A tyrosine on an exposed β-strand is the landmark of this site, with a short loop of glycines and glutamates nearby. The target is a nucleotidyltransferase domain-containing protein from a Deltaproteobacteria bacterium, possibly just one domain of it, and the binder is an 89-residue miniprotein. All structures and effects on binding here are computed, not measured, and may be mistaken.

Target sequence: MRHIISLSSVKAIYLNREELLEELKKACEDALKKFPTIREILLFGSLARGEETGLSDIDLFIVAENLPDNPFERIKPYFDFFADRLKIGIDIIVVNPSEKENFKELLKNSLPLIVRSKEV

Starting binder sequence: QFPLKPSEKISAALAEMNSELAKHKGRRLFATAALEETDDPDILELDLSIRDAKDGFSVWSYTLEGEREDDLVSAMRTILRSIKRALAQ

This is the structural model for those sequences.
Amino acid sequence: MRHIISLSSVKAIYLNREELLEELKKACEDALKKFPTIREILLFGSLARGEETGLSDIDLFIVAENLPDNPFERIKPYFDFFADRLKIGIDIIVVNPSEKENFKELLKNSLPLIVRSKEV
Amino acid sequence: QFPLKPSEKISAALAEMNSELAKHKGRRLFATAALEETDDPDILELDLSIRDAKDGFSVWSYTLEGEREDDLVSAMRTILRSIKRALAQ
Repeated sequence: MRHIISLSSVKAIYLNREELLEELKKACEDALKKFPTIREILLFGSLARGEETGLSDIDLFIVAENLPDNPFERIKPYFDFFADRLKIGIDIIVVNPSEKENFKELLKNSLPLIVRSKEV
Repeated sequence: QFPLKPSEKISAALAEMNSELAKHKGRRLFATAALEETDDPDILELDLSIRDAKDGFSVWSYTLEGEREDDLVSAMRTILRSIKRALAQ
């Protein structure tokens, strides 16, 4: 996913966007199976804006139901899941559906990765 | 980090890269570059992006770290060769 190579005396770190988004989408599909309470996963930040560098992290926004009140307990299961699969720096925000409204500015240029069907 | 103005050497290498990318008749790509400050004053960081002309989004995003501009230019030329190989497949 993130690649580190030496070009003579230059350290090159790079991302292939299509490869990364393909792996990210697969991970999101698996996340829906493991975490039935996930409603949405959105990409935000530089990767969503097409402005990533070779050093950029993945910024994920997860909307889920039945979340614990403690913020660390909210984030840890999802962080562990995605960090294990993607092998790249991950920043995660996890909120319940009512809390999503507080992040309109952050999500202005976001890219929806997955949305669970409204139907059972 | 604040971007720095690219040097004449980096700008010329970027122009050569874009000239070569424009020769490809399939997927239309172009390159952008930004020189960045690092914590180590002896290390230069160049953020090089190969972008799709259709939407301006990155296809490959490189961060190059080296001590000398000439080394960064050599790395850019090596990257161009790799890109041209990928496009030929």

The tyrosine is the target's Y14. The binder's third strand pairs with that stretch of the target, through backbone hydrogen bonds from V59, S61, T63 and E65 to R17, L15, I13 and K11 respectively. The same strand touches the target's G50–L55 loop, while the binder's second helix covers the target's L7 and V10. Each mutant is compared with the parent sequence, meaning the best design so far, and all mutations are in the binder.

## Mutant 1: R27H and Y62R

With R27H and Y62R, the design is far inferior by the score. In the parent, loop residue R27 forms a salt bridge with the target's E18, and Y62 on the third strand lies against Y14. Histidine is shorter than arginine and mostly uncharged, while arginine puts a charge where an aromatic ring was. Either could hurt, but the mutant yields no reliable complex to inspect.

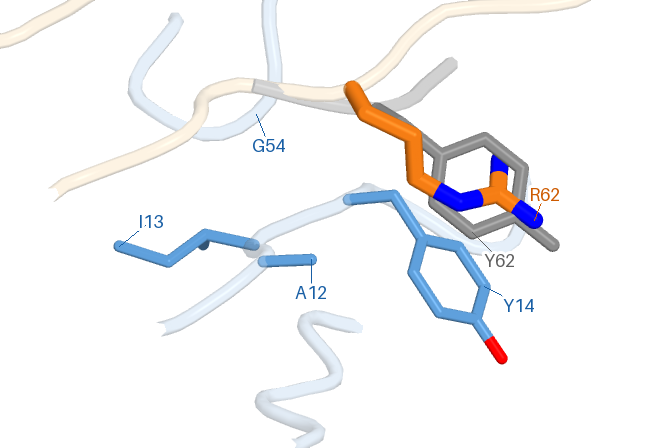
Y62R near the target's A12, I13, Y14 and G54, with the old side chain in gray, the new one in orange and target residues in blue. These views use one predicted model apiece and draw its polar contacts as dashes; some don't hold up in repeat predictions, and the text doesn't count them.

## Mutant 2: S58D

S58D alone scores as far inferior to the parent. The serine, in the loop before the third strand, hydrogen-bonds to the target's E52. Aspartate would replace a hydrogen-bond donor with a negative charge beside that glutamate. Repulsion is a plausible cause, although the binder's placement becomes too uncertain to check.

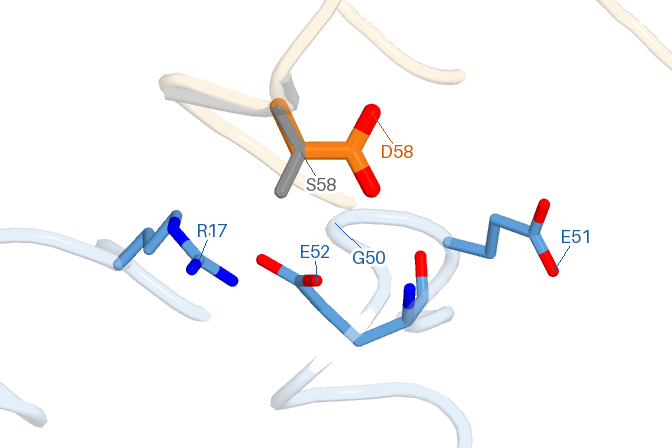
S58D beside the target's R17, G50, E51 and E52.

## Mutant 3: S49T and A75Q

Combining S49T and A75Q gives a much inferior score. S49, on the second strand, has no stable contact, and threonine only grazes the target's E52. On the second helix, Q75 touches the target's L7 and V10 as alanine does, but binder L64 loses V10 and I79 loses L7. The larger, polar glutamine may pry this hydrophobic patch apart, though it is not tested alone. New hydrogen bonds from binder S61 to E52 and G54 do not compensate.

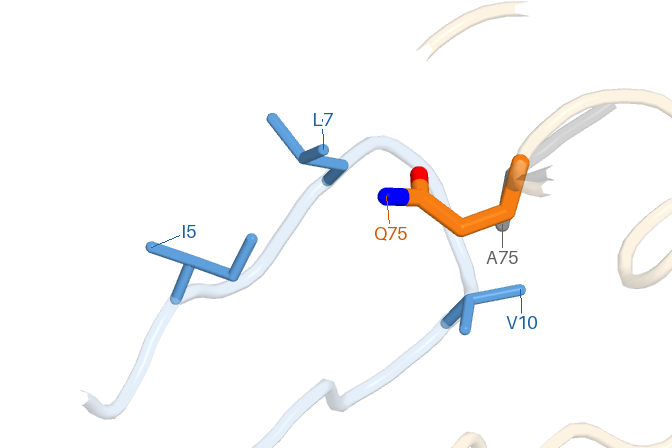
A75Q with the target's I5, L7 and V10.

## Mutant 4: S58I and T63I

The score rates S58I with T63I far inferior, and no dependable binding arrangement emerges. Both mutations remove a hydroxyl. In the parent, S58 bonds to the target's E52, while T63 bonds to the backbone of G54 and nestles against G54 and L55. Isoleucine keeps threonine's branched shape, but its side chain can make neither hydrogen bond.

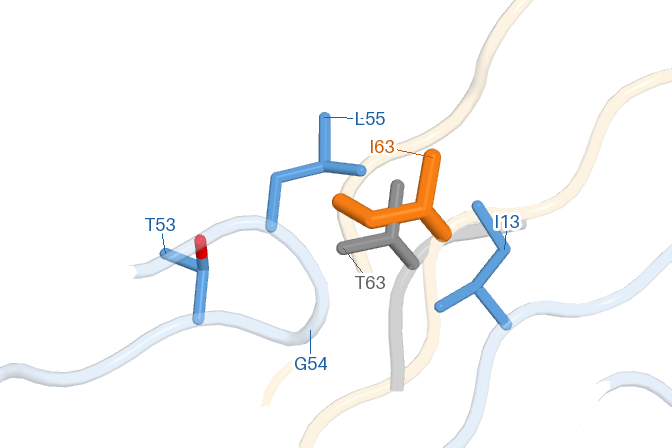
T63I among the target's I13, T53, G54 and L55.

## Mutant 5: R51P and I79S

R51P plus I79S is also far inferior by the score. R51, on the second strand, normally hydrogen-bonds to the backbone of the target's G50, and I79, on the second helix, rests on L7. Proline tends to disrupt strands, and serine offers little hydrophobic surface. Without a trustworthy model of the complex, the two effects remain entangled.

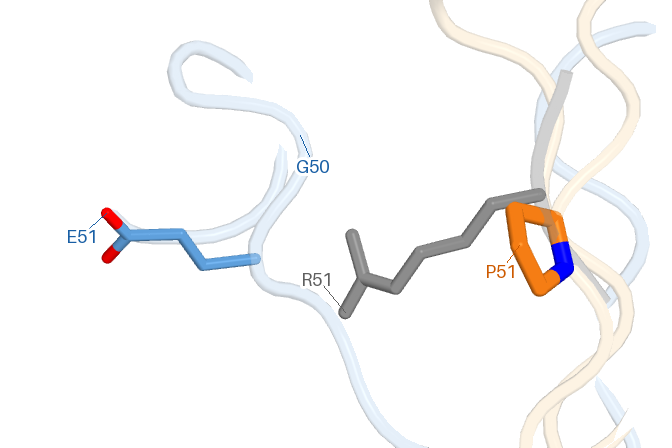
R51P near the target's G50 and E51.

## Mutant 6: K25P

K25P leaves the score essentially unchanged, so the parent stays. Neither lysine nor proline makes a lasting target contact from this loop position. Proline's rigid backbone is often tolerated in loops, and that appears to be so here.

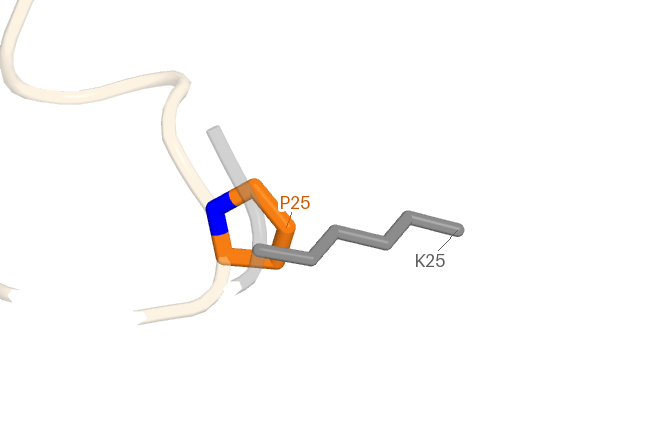
K25P, with no target residue close enough to be drawn.

## Mutant 7: S61R and E65D

For S61R with E65D, the score is far inferior, and the complex cannot be modelled with confidence. The parent's S61 pairs with the target's L15, bonds to the backbone of E52 and fits against E52 and T53. Arginine may be too bulky for that space. E65 pairs with K11 through its backbone, and aspartate, a poor strand former, could loosen that end.

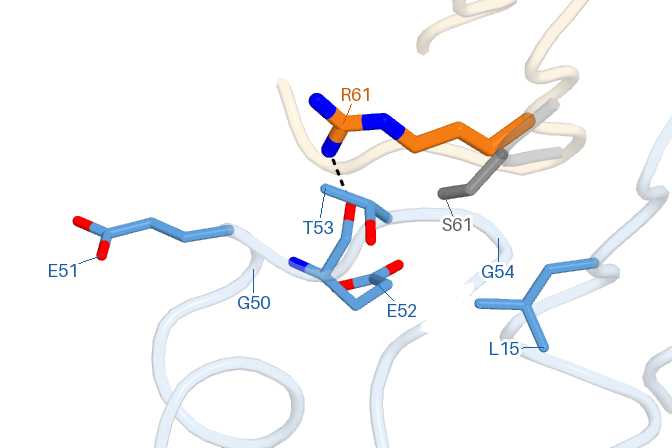
S61R beside the target's L15 and its loop from G50 to G54.

## Mutant 8: T63K

On its own, T63K proves far inferior by the score. Threonine suits a strand, here pairing with the target's I13, and its short side chain can bond to the backbone of G54 while touching L55. Long, charged lysine probably cannot reproduce that close fit, although no credible complex is available to show it.

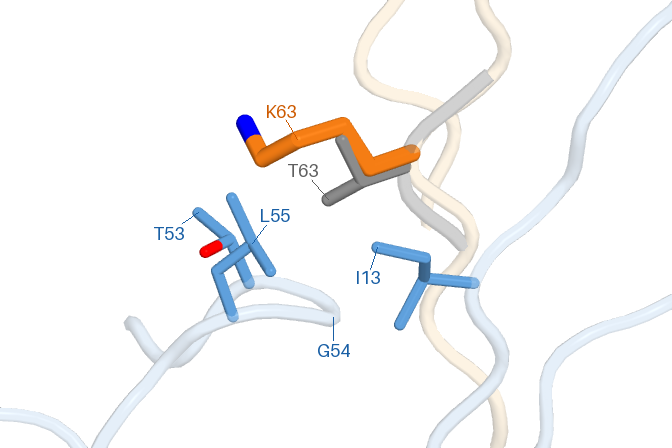
T63K next to the target's I13, T53, G54 and L55.

## Mutant 9: E45Q and S61K

E45Q and S61K together make a far inferior mutant by the score, again with no settled placement. E45, on the second strand, only brushes the target's L55, and glutamine keeps its size while removing its charge. Lysine at 61 might crowd the target's E52 and T53, but neither mutation can be singled out.

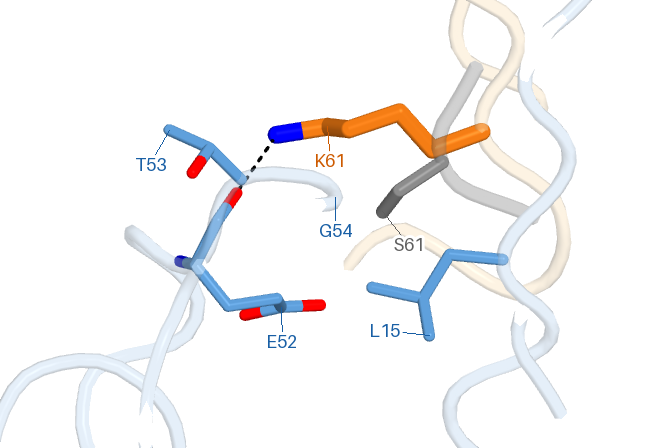
S61K with the target's L15, E52, T53 and G54.

## Mutant 10: S61R and T63L

Pairing S61R with T63L produces a far inferior score. R61 retains serine's contacts, and L63 still pairs with the target's I13, packing against it and L55. However, the hydrogen bond and packing with G54 disappear. Binder D47 also loses T53, R51 loses G50, and W60 loses N16. The larger side chains seem to preserve the strand pairing at the expense of the hold on the target's loop.

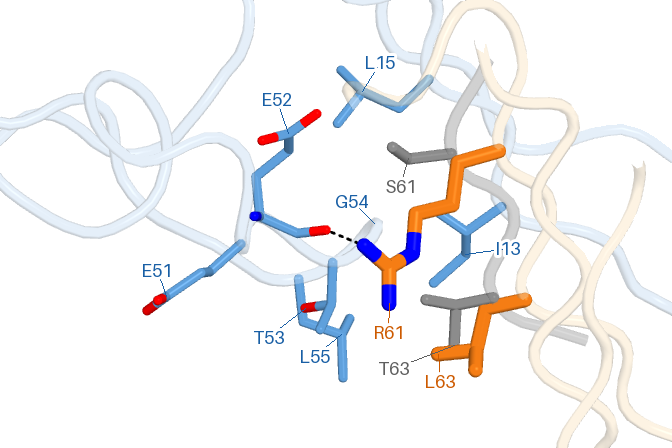
S61R and T63L with the target's I13, L15 and loop residues E51 to L55.

## Mutant 11: F57L

F57L is about level with the parent by the score and is not kept. From its loop, phenylalanine leans on the target's R17, R49 and G50, whereas the smaller leucine only skims them. Binder S61 gains a hydrogen bond to E52. Either that offsets the looser packing, or the ring contributes little.

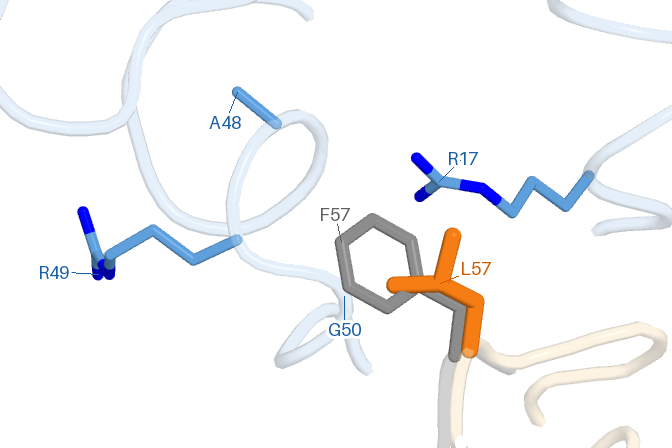
F57L facing the target's R17, A48, R49 and G50.

## Mutant 12: Y62I and E65L

With Y62I and E65L, the mutant is superior by the score and becomes the parent sequence. I62 packs against the target's Y14, as tyrosine did. L65 keeps the backbone pairing with K11 and adds side-chain packing, presumably along the lysine's hydrocarbon stem, while binder F57 loses its packing on R49. Isoleucine's preference for strands and leucine's extra contact could both help, so the credit belongs to the pair.

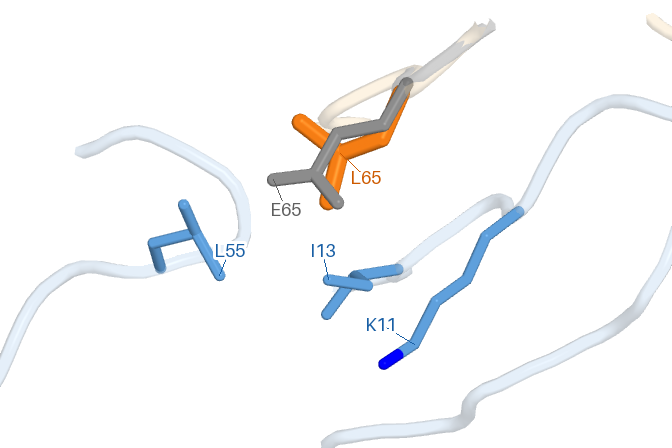
E65L near the target's K11, I13 and L55.

## Mutant 13: E45N

Against the new parent, E45N scores as far inferior. The shorter asparagine gives up a faint contact with the target's L55, which seems too little to explain the drop. Nearby, binder L65 loses its backbone pairing with K11 and touches L55, while E67 replaces L72 against V10. This suggests that position 45 indirectly keeps the end of the paired strand in place.

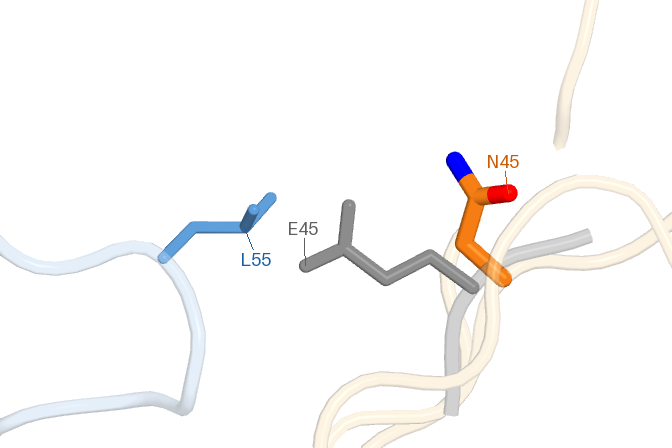
E45N beside the target's L55.

## Mutant 14: D47N

After D47N the score is roughly the same, and the parent is retained. Aspartate and asparagine are close in shape, and both sit against the target's T53 from the second strand. The negative charge therefore looks dispensable.

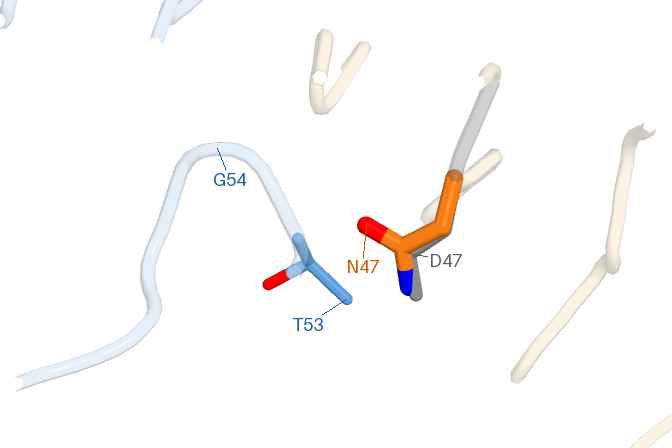
D47N near the target's T53 and G54.

## Mutant 15: D47E and L72T

D47E with L72T is inferior by the score. Glutamate still meets the target's T53, but threonine on the second helix hardly reaches V10, which leucine covers. The thinner hydrophobic contact is the more visible loss, though the longer side chain at 47 may contribute.

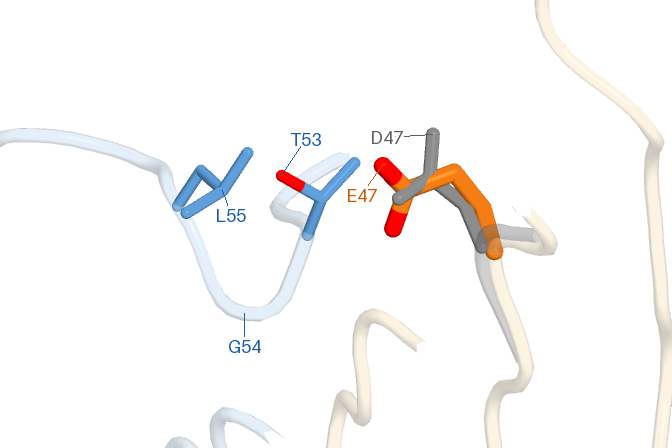
D47E with the target's T53, G54 and L55.

## Mutant 16: F57Y and I79F

The mutant carrying F57Y and I79F comes out inferior on the score. Y57 keeps the target's G50 but trades R17 for R49. F79 leaves L7 and lies against Y14 instead. Both larger side chains change partners, and the new contacts apparently do not make up for the old, though the share of each is unknown.

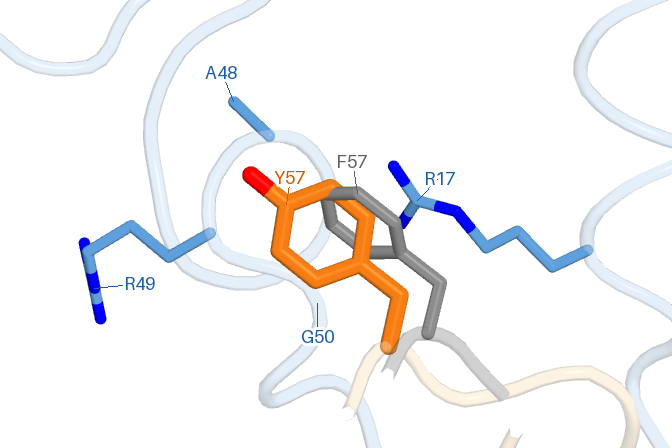
F57Y among the target's R17, A48, R49 and G50.

## Mutant 17: W60L

By the score, W60L is superior, and it is carried forward. In the current parent, this third-strand tryptophan packs only against the target's N16, whereas leucine reaches both Y14 and N16. Binder F57 regains R49 and S58 adds a backbone hydrogen bond with G50, although D71 loses its bond to S9. The smaller side chain may let the strand and its preceding loop settle closer to the target.

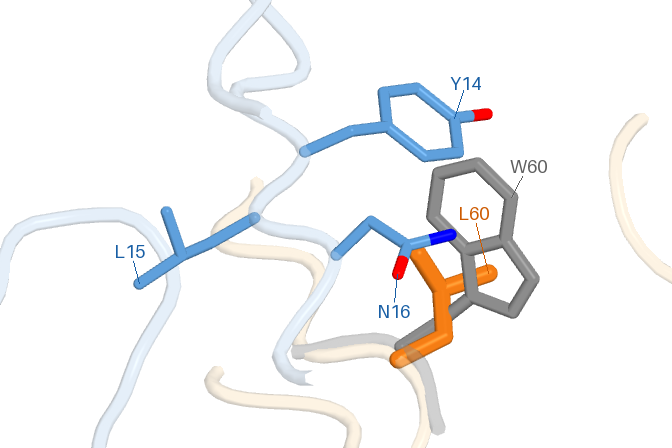
W60L beside the target's Y14, L15 and N16.

## What the predictions favor

The best design overall carries W60L, Y62I and E65L. It is superior to the start by the score, and its interface is predicted with confidence.

Final binder sequence: QFPLKPSEKISAALAEMNSELAKHKGRRLFATAALEETDDPDILELDLSIRDAKDGFSVLSITLLGEREDDLVSAMRTILRSIKRALAQ

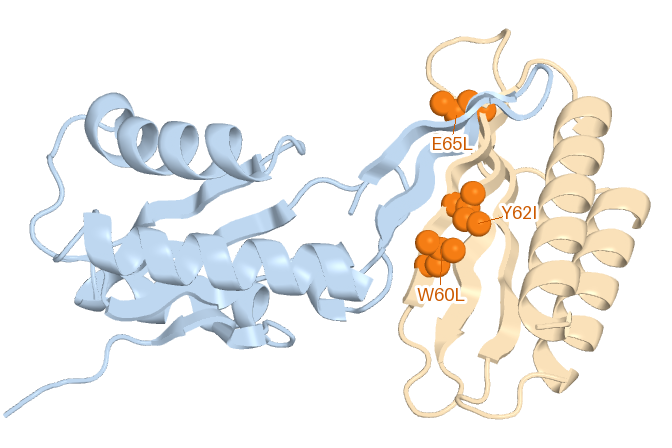
The final complex, with the target in pale blue, the binder in pale orange and the side chains that differ from the start as orange spheres.

The predictions favor a binder strand that pairs with the target from K11 to R17 and carries medium-sized aliphatic side chains: L60 and I62 against Y14, and L65 against K11. Toward the target's G50–L55 loop they favor small hydroxyl-bearing residues, namely S58, S61 and T63. The target's L7 and V10 suit a hydrophobic patch of binder L64, L72, A75 and I79.

Binder E45 is worth keeping despite its slight contact. So, on weaker evidence from paired mutations, are R27 for the target's E18 and R51 for G50. There is some latitude for proline at 25, asparagine at 47 and leucine at 57. The predictions argue against an acid at 58 beside the target's E52, asparagine at 45 and lysine at 63. Less directly, they also disfavor other bulky residues at 61 or 63 and polar replacements in the hydrophobic patch.